# Side-chain replacements in a minibinder against a GntR family regulator

The target was a DNA-binding GntR family transcriptional regulator from Actinomycetes, possibly one domain of the full protein.

Target sequence: MRVRTRSPEEILEIYEARIALEATAAAGAAQRRSDFDLVRLARVHKSMIATASSDPAAMAEANRAVHEAIWAASHNGTIVDLLTRLNNHLTRYPQTTLSAPGRWDEAIAEHAEIIDAIGGRDADRAYGLAREHMTKARELRLRIYADTPDA

Starting 68-residue minibinder: SILLGGITEQSLRDFLAEFFNHPQFDEESYRAVRLALRLLIKYDGMPEEAIDLADEAWAERERRRAAQ

Co-folded model of the target and the binder:
Amino acid sequence: MRVRTRSPEEILEIYEARIALEATAAAGAAQRRSDFDLVRLARVHKSMIATASSDPAAMAEANRAVHEAIWAASHNGTIVDLLTRLNNHLTRYPQTTLSAPGRWDEAIAEHAEIIDAIGGRDADRAYGLAREHMTKARELRLRIYADTPDA
Amino acid sequence: SILLGGITEQSLRDFLAEFFNHPQFDEESYRAVRLALRLLIKYDGMPEEAIDLADEAWAERERRRAAQ
Repeated sequence: MRVRTRSPEEILEIYEARIALEATAAAGAAQRRSDFDLVRLARVHKSMIATASSDPAAMAEANRAVHEAIWAASHNGTIVDLLTRLNNHLTRYPQTTLSAPGRWDEAIAEHAEIIDAIGGRDADRAYGLAREHMTKARELRLRIYADTPDA
Repeated sequence: SILLGGITEQSLRDFLAEFFNHPQFDEESYRAVRLALRLLIKYDGMPEEAIDLADEAWAERERRRAAQ
């Protein structure tokens, strides 16, 4: 077996790439989304709101569905593929930043703002909001590593 | 030619040309794509020439804007 656990530094590099790429995808979504994309975004956001905050696996899945719907709304297959491949390296580390106190409700609200910017075709706002959202996720990942040293 | 999975040399060129010609996609967007490619080279075996494609596309964008 040559697959290895990614180091904290490697995981944080993935988050760094995600910050800029997801912000770019959100801006692209604002530019290129269809009305069908808006229906899908509303559906996955509603599903996230309905997900029990006591179930970390379901929370992570619901959050990922929102992110994937945003990427898809950009209608750029290559950025979707890049982000999907980067995120596949994170699935081996199931501890979620979403379980931090208050973070679940905060993330739901942040997703609502991004989706609103996409609906209004406000690319600059979608970019900034997605960048802030992902920056918070990286900060929380850093905190997880500081509080739970590798066993 | 295939670079990694469904990402081909042509699909990457097409993506780069489209993204780098939109006004909202700037040097930060270029650096993000470049970082993503570097990580996929390191972890997933993407060929190093993928970086050259990104650098070439960005240089072309900068040349085009300088000519305007």

The site on the target was mostly helical. Its nonpolar residues, including Ile14, Ala17, Ala20, Leu21, Leu82 and Leu86, lay among charged and polar ones such as Glu10, Glu13, Glu16, Arg85 and His89. The binder met this surface with two helices and neighboring loops. All structures and outcomes here were computed, and none was confirmed by experiment.

## 1. R38M

Arg38, on the binder's second helix, formed a salt bridge with target Glu13. R38M probably left the binder holding the target about as tightly, going by the prediction, so the starting design remained the current lead. Met38 found no stable partner, which suggested that the bridge had contributed little.

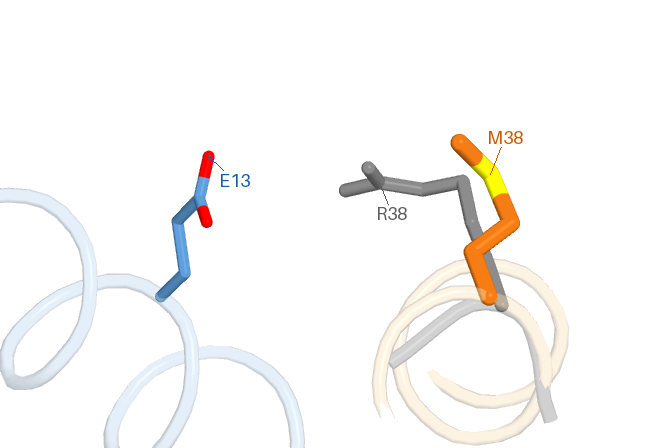
R38M is shown with target Glu13, the old side chain in gray, the new one in orange and the target in blue. In every panel, a dashed line is a polar contact in that particular model; some don't hold up in repeat predictions, and the text doesn't count them.

## 2. D44T

Binder Asp44, farther along that helix, hydrogen-bonded to target His89. Predicted binding with D44T worsened. Thr44 only grazed the histidine, perhaps because its hydroxyl could not reach as far as the carboxylate had.

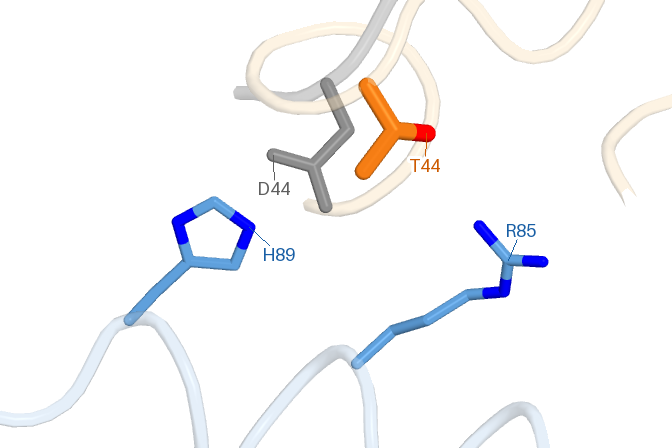
D44T is shown with target Arg85 and His89.

## 3. G6N+F15Y+L37V

Binder Phe15, on the first helix, rested against target Asn76, Thr78 and Ile79. Gly6 only brushed target Asp81 and Arg85, as Leu37 did target Leu82. Predicted affinity for this mutant was essentially unaltered. Tyr15 kept the same partners and the other two positions stayed marginal, a likely reason that so little changed.

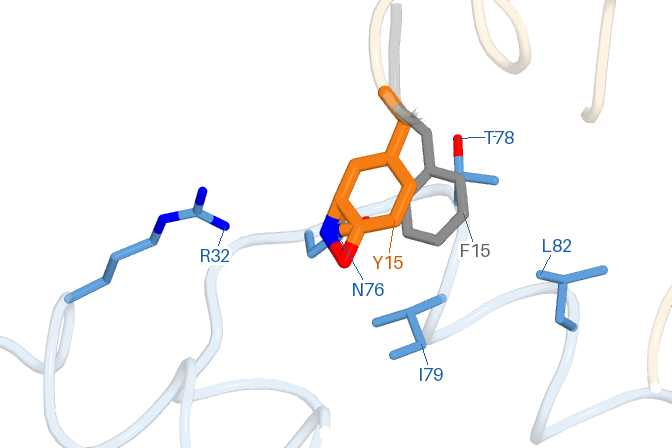
F15Y is shown with target Arg32, Asn76, Thr78, Ile79 and Leu82.

## 4. A32Q

Binder Ala32, on the second helix, lay against target Ala20 and Leu21. With A32Q, the binder was predicted to bind far more readily, and this mutant became the current lead. Gln32 packed against target Glu16, Ile19 and Ala20, and hydrogen-bonded to Glu16 and the Ala20 backbone. Glutamine apparently filled space beyond alanine's reach while its amide found polar partners there.

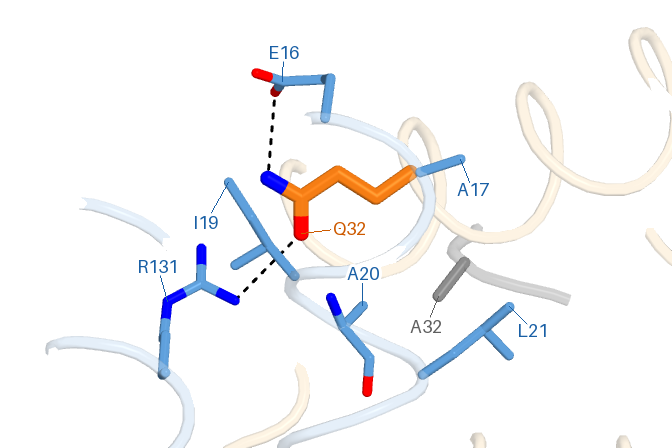
A32Q is shown with target Glu16, Ala17, Ile19, Ala20, Leu21 and Arg131.

## 5. Q32H+A36V+L40Q

Binder Gln32 bonded to target Glu16 and Ala20, while Ala36 touched target Leu21 and Leu40 touched target Leu86. With all three replacements present, the modelled hold loosened greatly. His32 kept the packing but lost the hydrogen bonds. Val36 met target Ala17, Leu21, Leu82 and Leu86, and Gln40 lay against target Leu82 and Arg85. Lost bonds, crowding by valine or a polar group among leucines could each have been responsible.

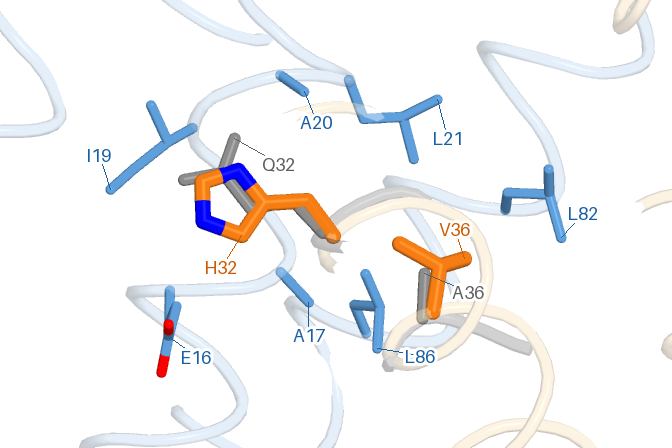
Q32H+A36V is shown with target residues including Glu16, Ala20, Leu21, Leu82 and Leu86.

## 6. Y43K

Binder Tyr43, on the second helix, contacted target Arg6, Glu10 and His89, with a hydrogen bond to Glu10. For Y43K, the computed binding verdict was neutral. Lys43 formed a salt bridge with target Glu10 but sat near the positive charge of target Arg6, and binder Lys42 lost its own bridge to that glutamate. Gains and losses may have cancelled.

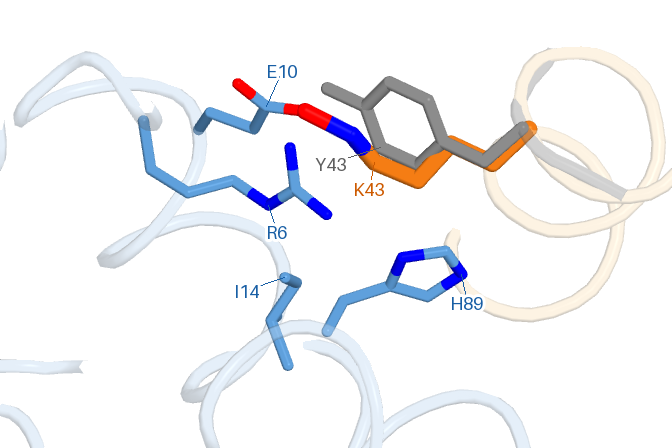
Y43K is shown with target Arg6, Glu10, Ile14 and His89.

## 7. Y43F

This replacement removed the hydroxyl from binder Tyr43, the residue hydrogen-bonded to target Glu10. Y43F was predicted to leave the binder bound more tightly, and it joined A32Q in the current lead. Phe43 kept the ring's packing and added target Ile14, while the backbone of binder Gly6 gained a hydrogen bond to target Asp81. A wholly nonpolar ring may have settled better beside the isoleucine.

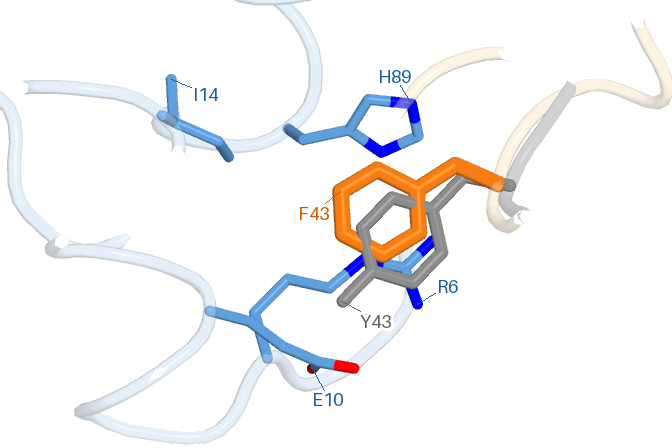
Y43F is shown with target Arg6, Glu10, Ile14 and His89.

## 8. L35A

Binder Leu35, about one helical turn from Gln32, covered target Glu13, Glu16 and Ala17. Modelled binding with L35A worsened sharply. Ala35 made no lasting contact, and binder Phe43 lost touch with target Ile14. A methyl group probably left a gap where leucine had fitted against the alanine and the carbon stems of the glutamates.

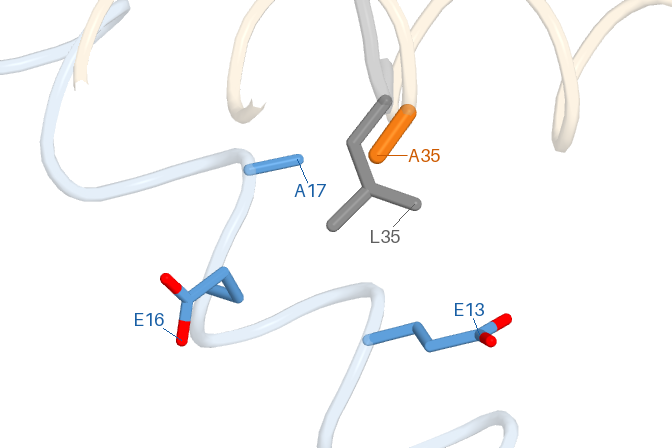
L35A is shown with target Glu13, Glu16 and Ala17.

## 9. L4E

Leu4, in the binder's opening loop, leaned on target Arg85. Predicted affinity for L4E was compromised. Glu4 made a backbone hydrogen bond with that arginine but no salt bridge, and binder Gly6 lost its bond to target Asp81. Nonpolar packing seemed more useful here than an opposite charge nearby.

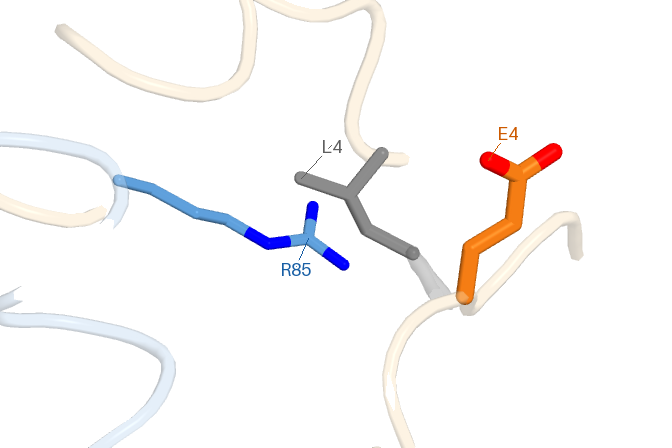
L4E is shown with target Arg85, the old binder laid onto the new pose.

## 10. L37W

Binder Leu37, on the second helix, scarcely reached target Leu82. Carrying L37W, the binder was expected to bind less readily. Trp37 did pack against that leucine, but hydrogen bonds to target Asp81 and Arg131 disappeared elsewhere. Accommodating the large ring may have disturbed the wider fit.

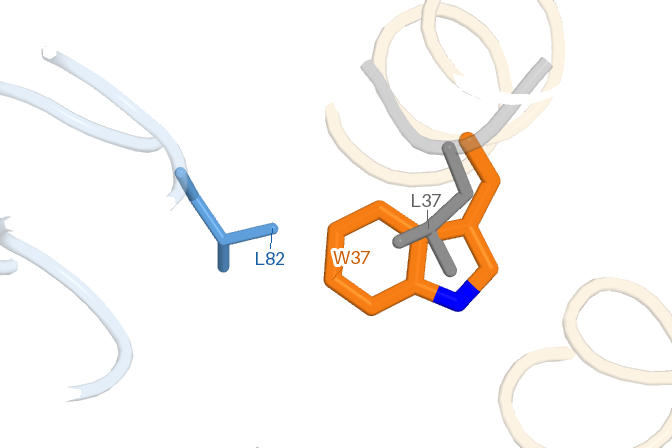
L37W is shown with target Leu82.

## 11. D44E

This replacement lengthened binder Asp44, the partner of target His89, by one carbon. With D44E present, the predicted grip held, and the current lead was retained. Glu44 preserved the hydrogen bond and added packing and a salt bridge with target Arg85. Set beside D44T, this suggested that reaching the histidine mattered more than gaining a charge pair.

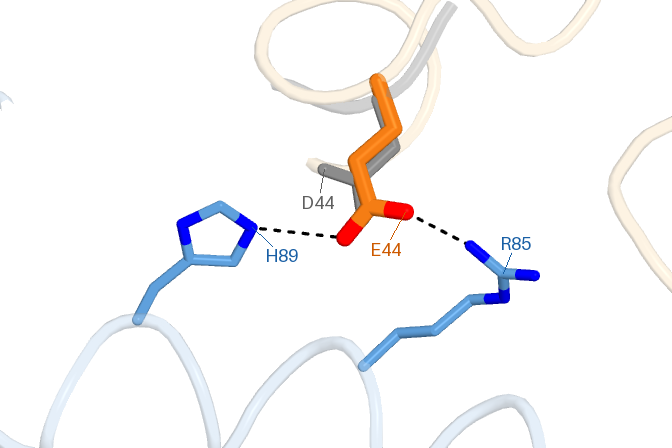
D44E is shown with target Arg85 and His89.

## 12. Q32Y

In the current lead, binder Gln32 hydrogen-bonded to the target at Glu16, Arg131 and the Ala20 backbone. The computed verdict on binding for Q32Y was unfavorable. Tyr32 still lay against target Glu16, Ile19 and Ala20 but, like histidine earlier, made none of those bonds. Filling the space was evidently only part of glutamine's contribution.

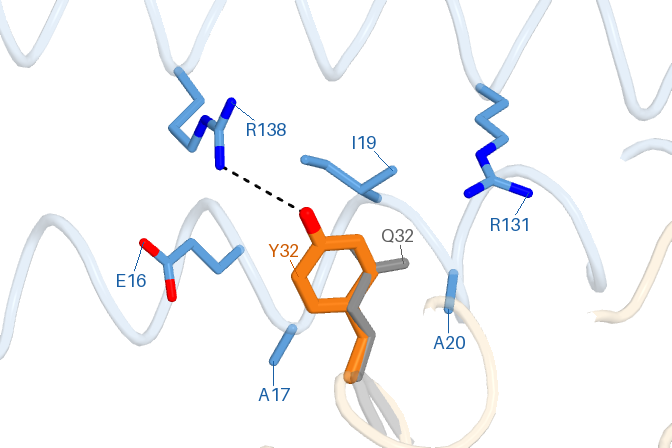
Q32Y is shown with target residues including Glu16, Ile19, Ala20 and Arg131.

## 13. Q24L

Gln24, in the loop between the two binder helices, touched target Tyr127 and hydrogen-bonded to the backbone of target Asp124. By prediction, Q24L left binding about as tight, and it was not kept. Leu24 packed against both residues, plausibly making up for the lost bond.

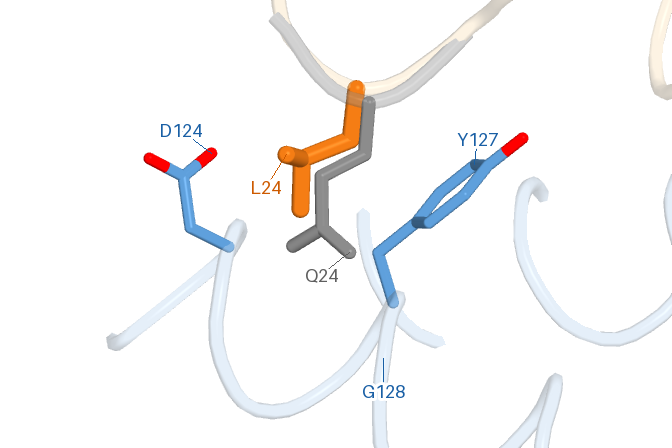
Q24L is shown with target Asp124, Tyr127 and Gly128.

## 14. F19R+V33R+D44L

Binder Phe19 rested on target Thr24 and Gly28, Val33 skimmed target Ala20 and Leu21, and Asp44 bonded to target His89. Predicted binding with this mutant worsened greatly. The binder could not be placed reliably, so its new contacts were unknown. Arginines facing a largely nonpolar surface and the removal of the histidine's partner were both plausible causes, but could not be separated.

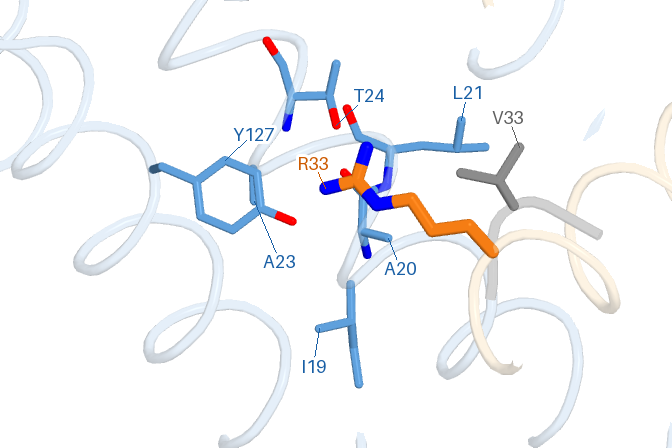
V33R is shown near target Ala20, Leu21 and Thr24, the mutant laid onto the earlier design's pose.

## 15. F15A+F19I+F25A

Binder Phe15 contacted target Thr78 and Ile79, Phe19 contacted target Thr24 and Gly28, and Phe25 grazed target Thr24 and Tyr127. Predicted affinity improved, and all three replacements entered the current lead. Ala15 still touched target Thr78, Ile19 still touched target Thr24, and Ala25 stayed peripheral. Binder Glu18 now reached target Thr24, and binder Arg31 formed a salt bridge with target Glu16. Smaller side chains may have let the helices seat better, but other bonds were lost, and the contacts did not clearly explain the gain or single out one replacement.

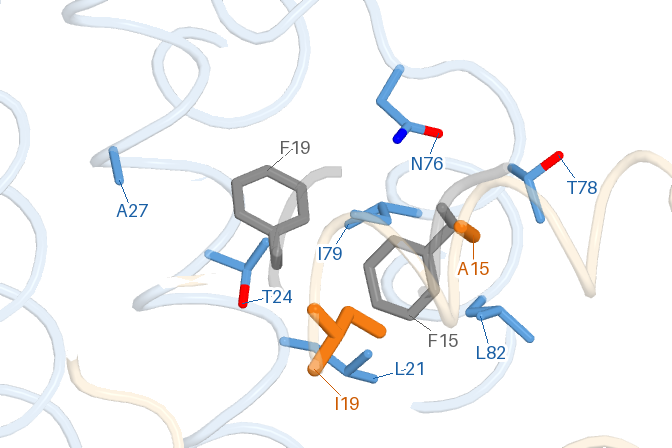
F15A+F19I is shown with target residues including Thr24, Asn76, Thr78 and Ile79.

## 16. Q24L+K42R+F43K

Binder Gln24 contacted target Asp124, Tyr127 and Arg131, Lys42 paired with target Glu10, and Phe43 lay among target Arg6, Glu10, Ile14 and His89. With these replacements, the binder was predicted to bind much as before, and the current lead stood. Leu24 kept the same neighbors, Arg42 bridged to target Glu13, and Lys43 bridged to target Glu10 but lost target Ile14. Since phenylalanine had outperformed tyrosine and lysine had only matched it, the accompanying replacements may have offset the loss of the ring.

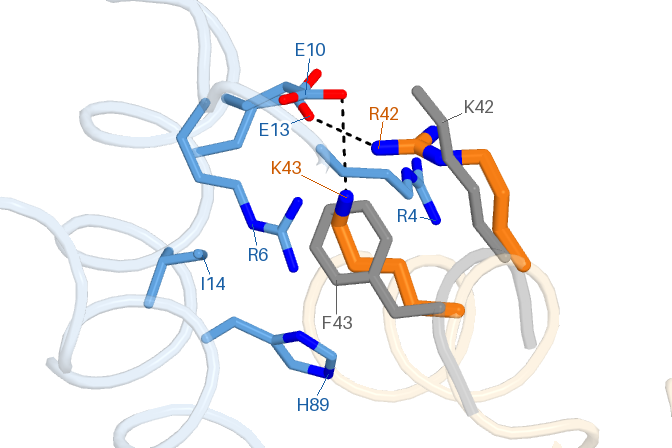
K42R+F43K is shown with target residues including Arg6, Glu10, Glu13, Ile14 and His89.

## 17. S11Q

Binder Ser11, on the first helix, hydrogen-bonded to target Thr78. With S11Q in place, the modelled hold stayed about the same, and serine was kept. Gln11 made only glancing contact with the threonine, suggesting that the bond was dispensable.

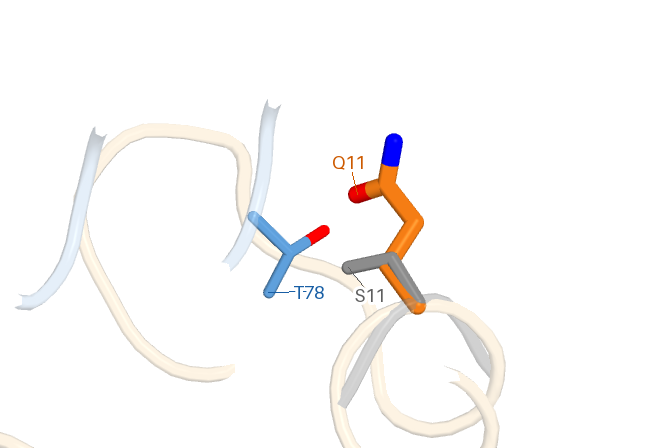
S11Q is shown with target Thr78.

## What the predictions favored

The best design carried F15A+F19I+F25A+A32Q+Y43F. It was predicted to bind far better than the start, and its interface was modelled with confidence.

Final sequence: SILLGGITEQSLRDALAEIFNHPQADEESYRQVRLALRLLIKFDGMPEEAIDLADEAWAERERRRAAQ

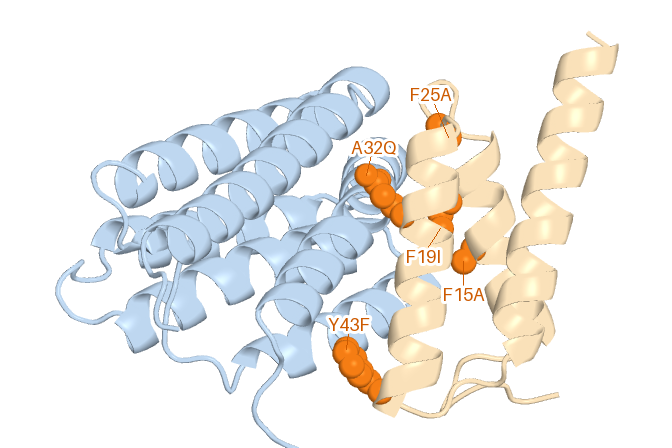
The final complex is shown with the target in pale blue, the binder in pale orange and side chains that differ from the start as orange spheres.

The predictions pointed to the binder's second helix as the main support of the interface. They favored glutamine at position 32, able both to pack and to hydrogen-bond at target Glu16 and Ala20, and leucine's bulk at 35, over target Glu13, Glu16 and Ala17. Phenylalanine did best among the single replacements at 43, and either aspartate or glutamate served at 44 to reach target His89. Elsewhere on the binder, they favored leucine at 4 against target Arg85 and, as a group, smaller nonpolar residues at 15, 19 and 25.

Binder positions 11, 24 and 38 tolerated the replacements tried, and salt bridges alone were a poor guide to the outcome. The predictions argued against tyrosine at 32, alanine at 35, tryptophan at 37, threonine at 44 and glutamate at 4. More tentatively, because these were tried only in combination, they argued against placing new polar or charged groups on the target's nonpolar surface.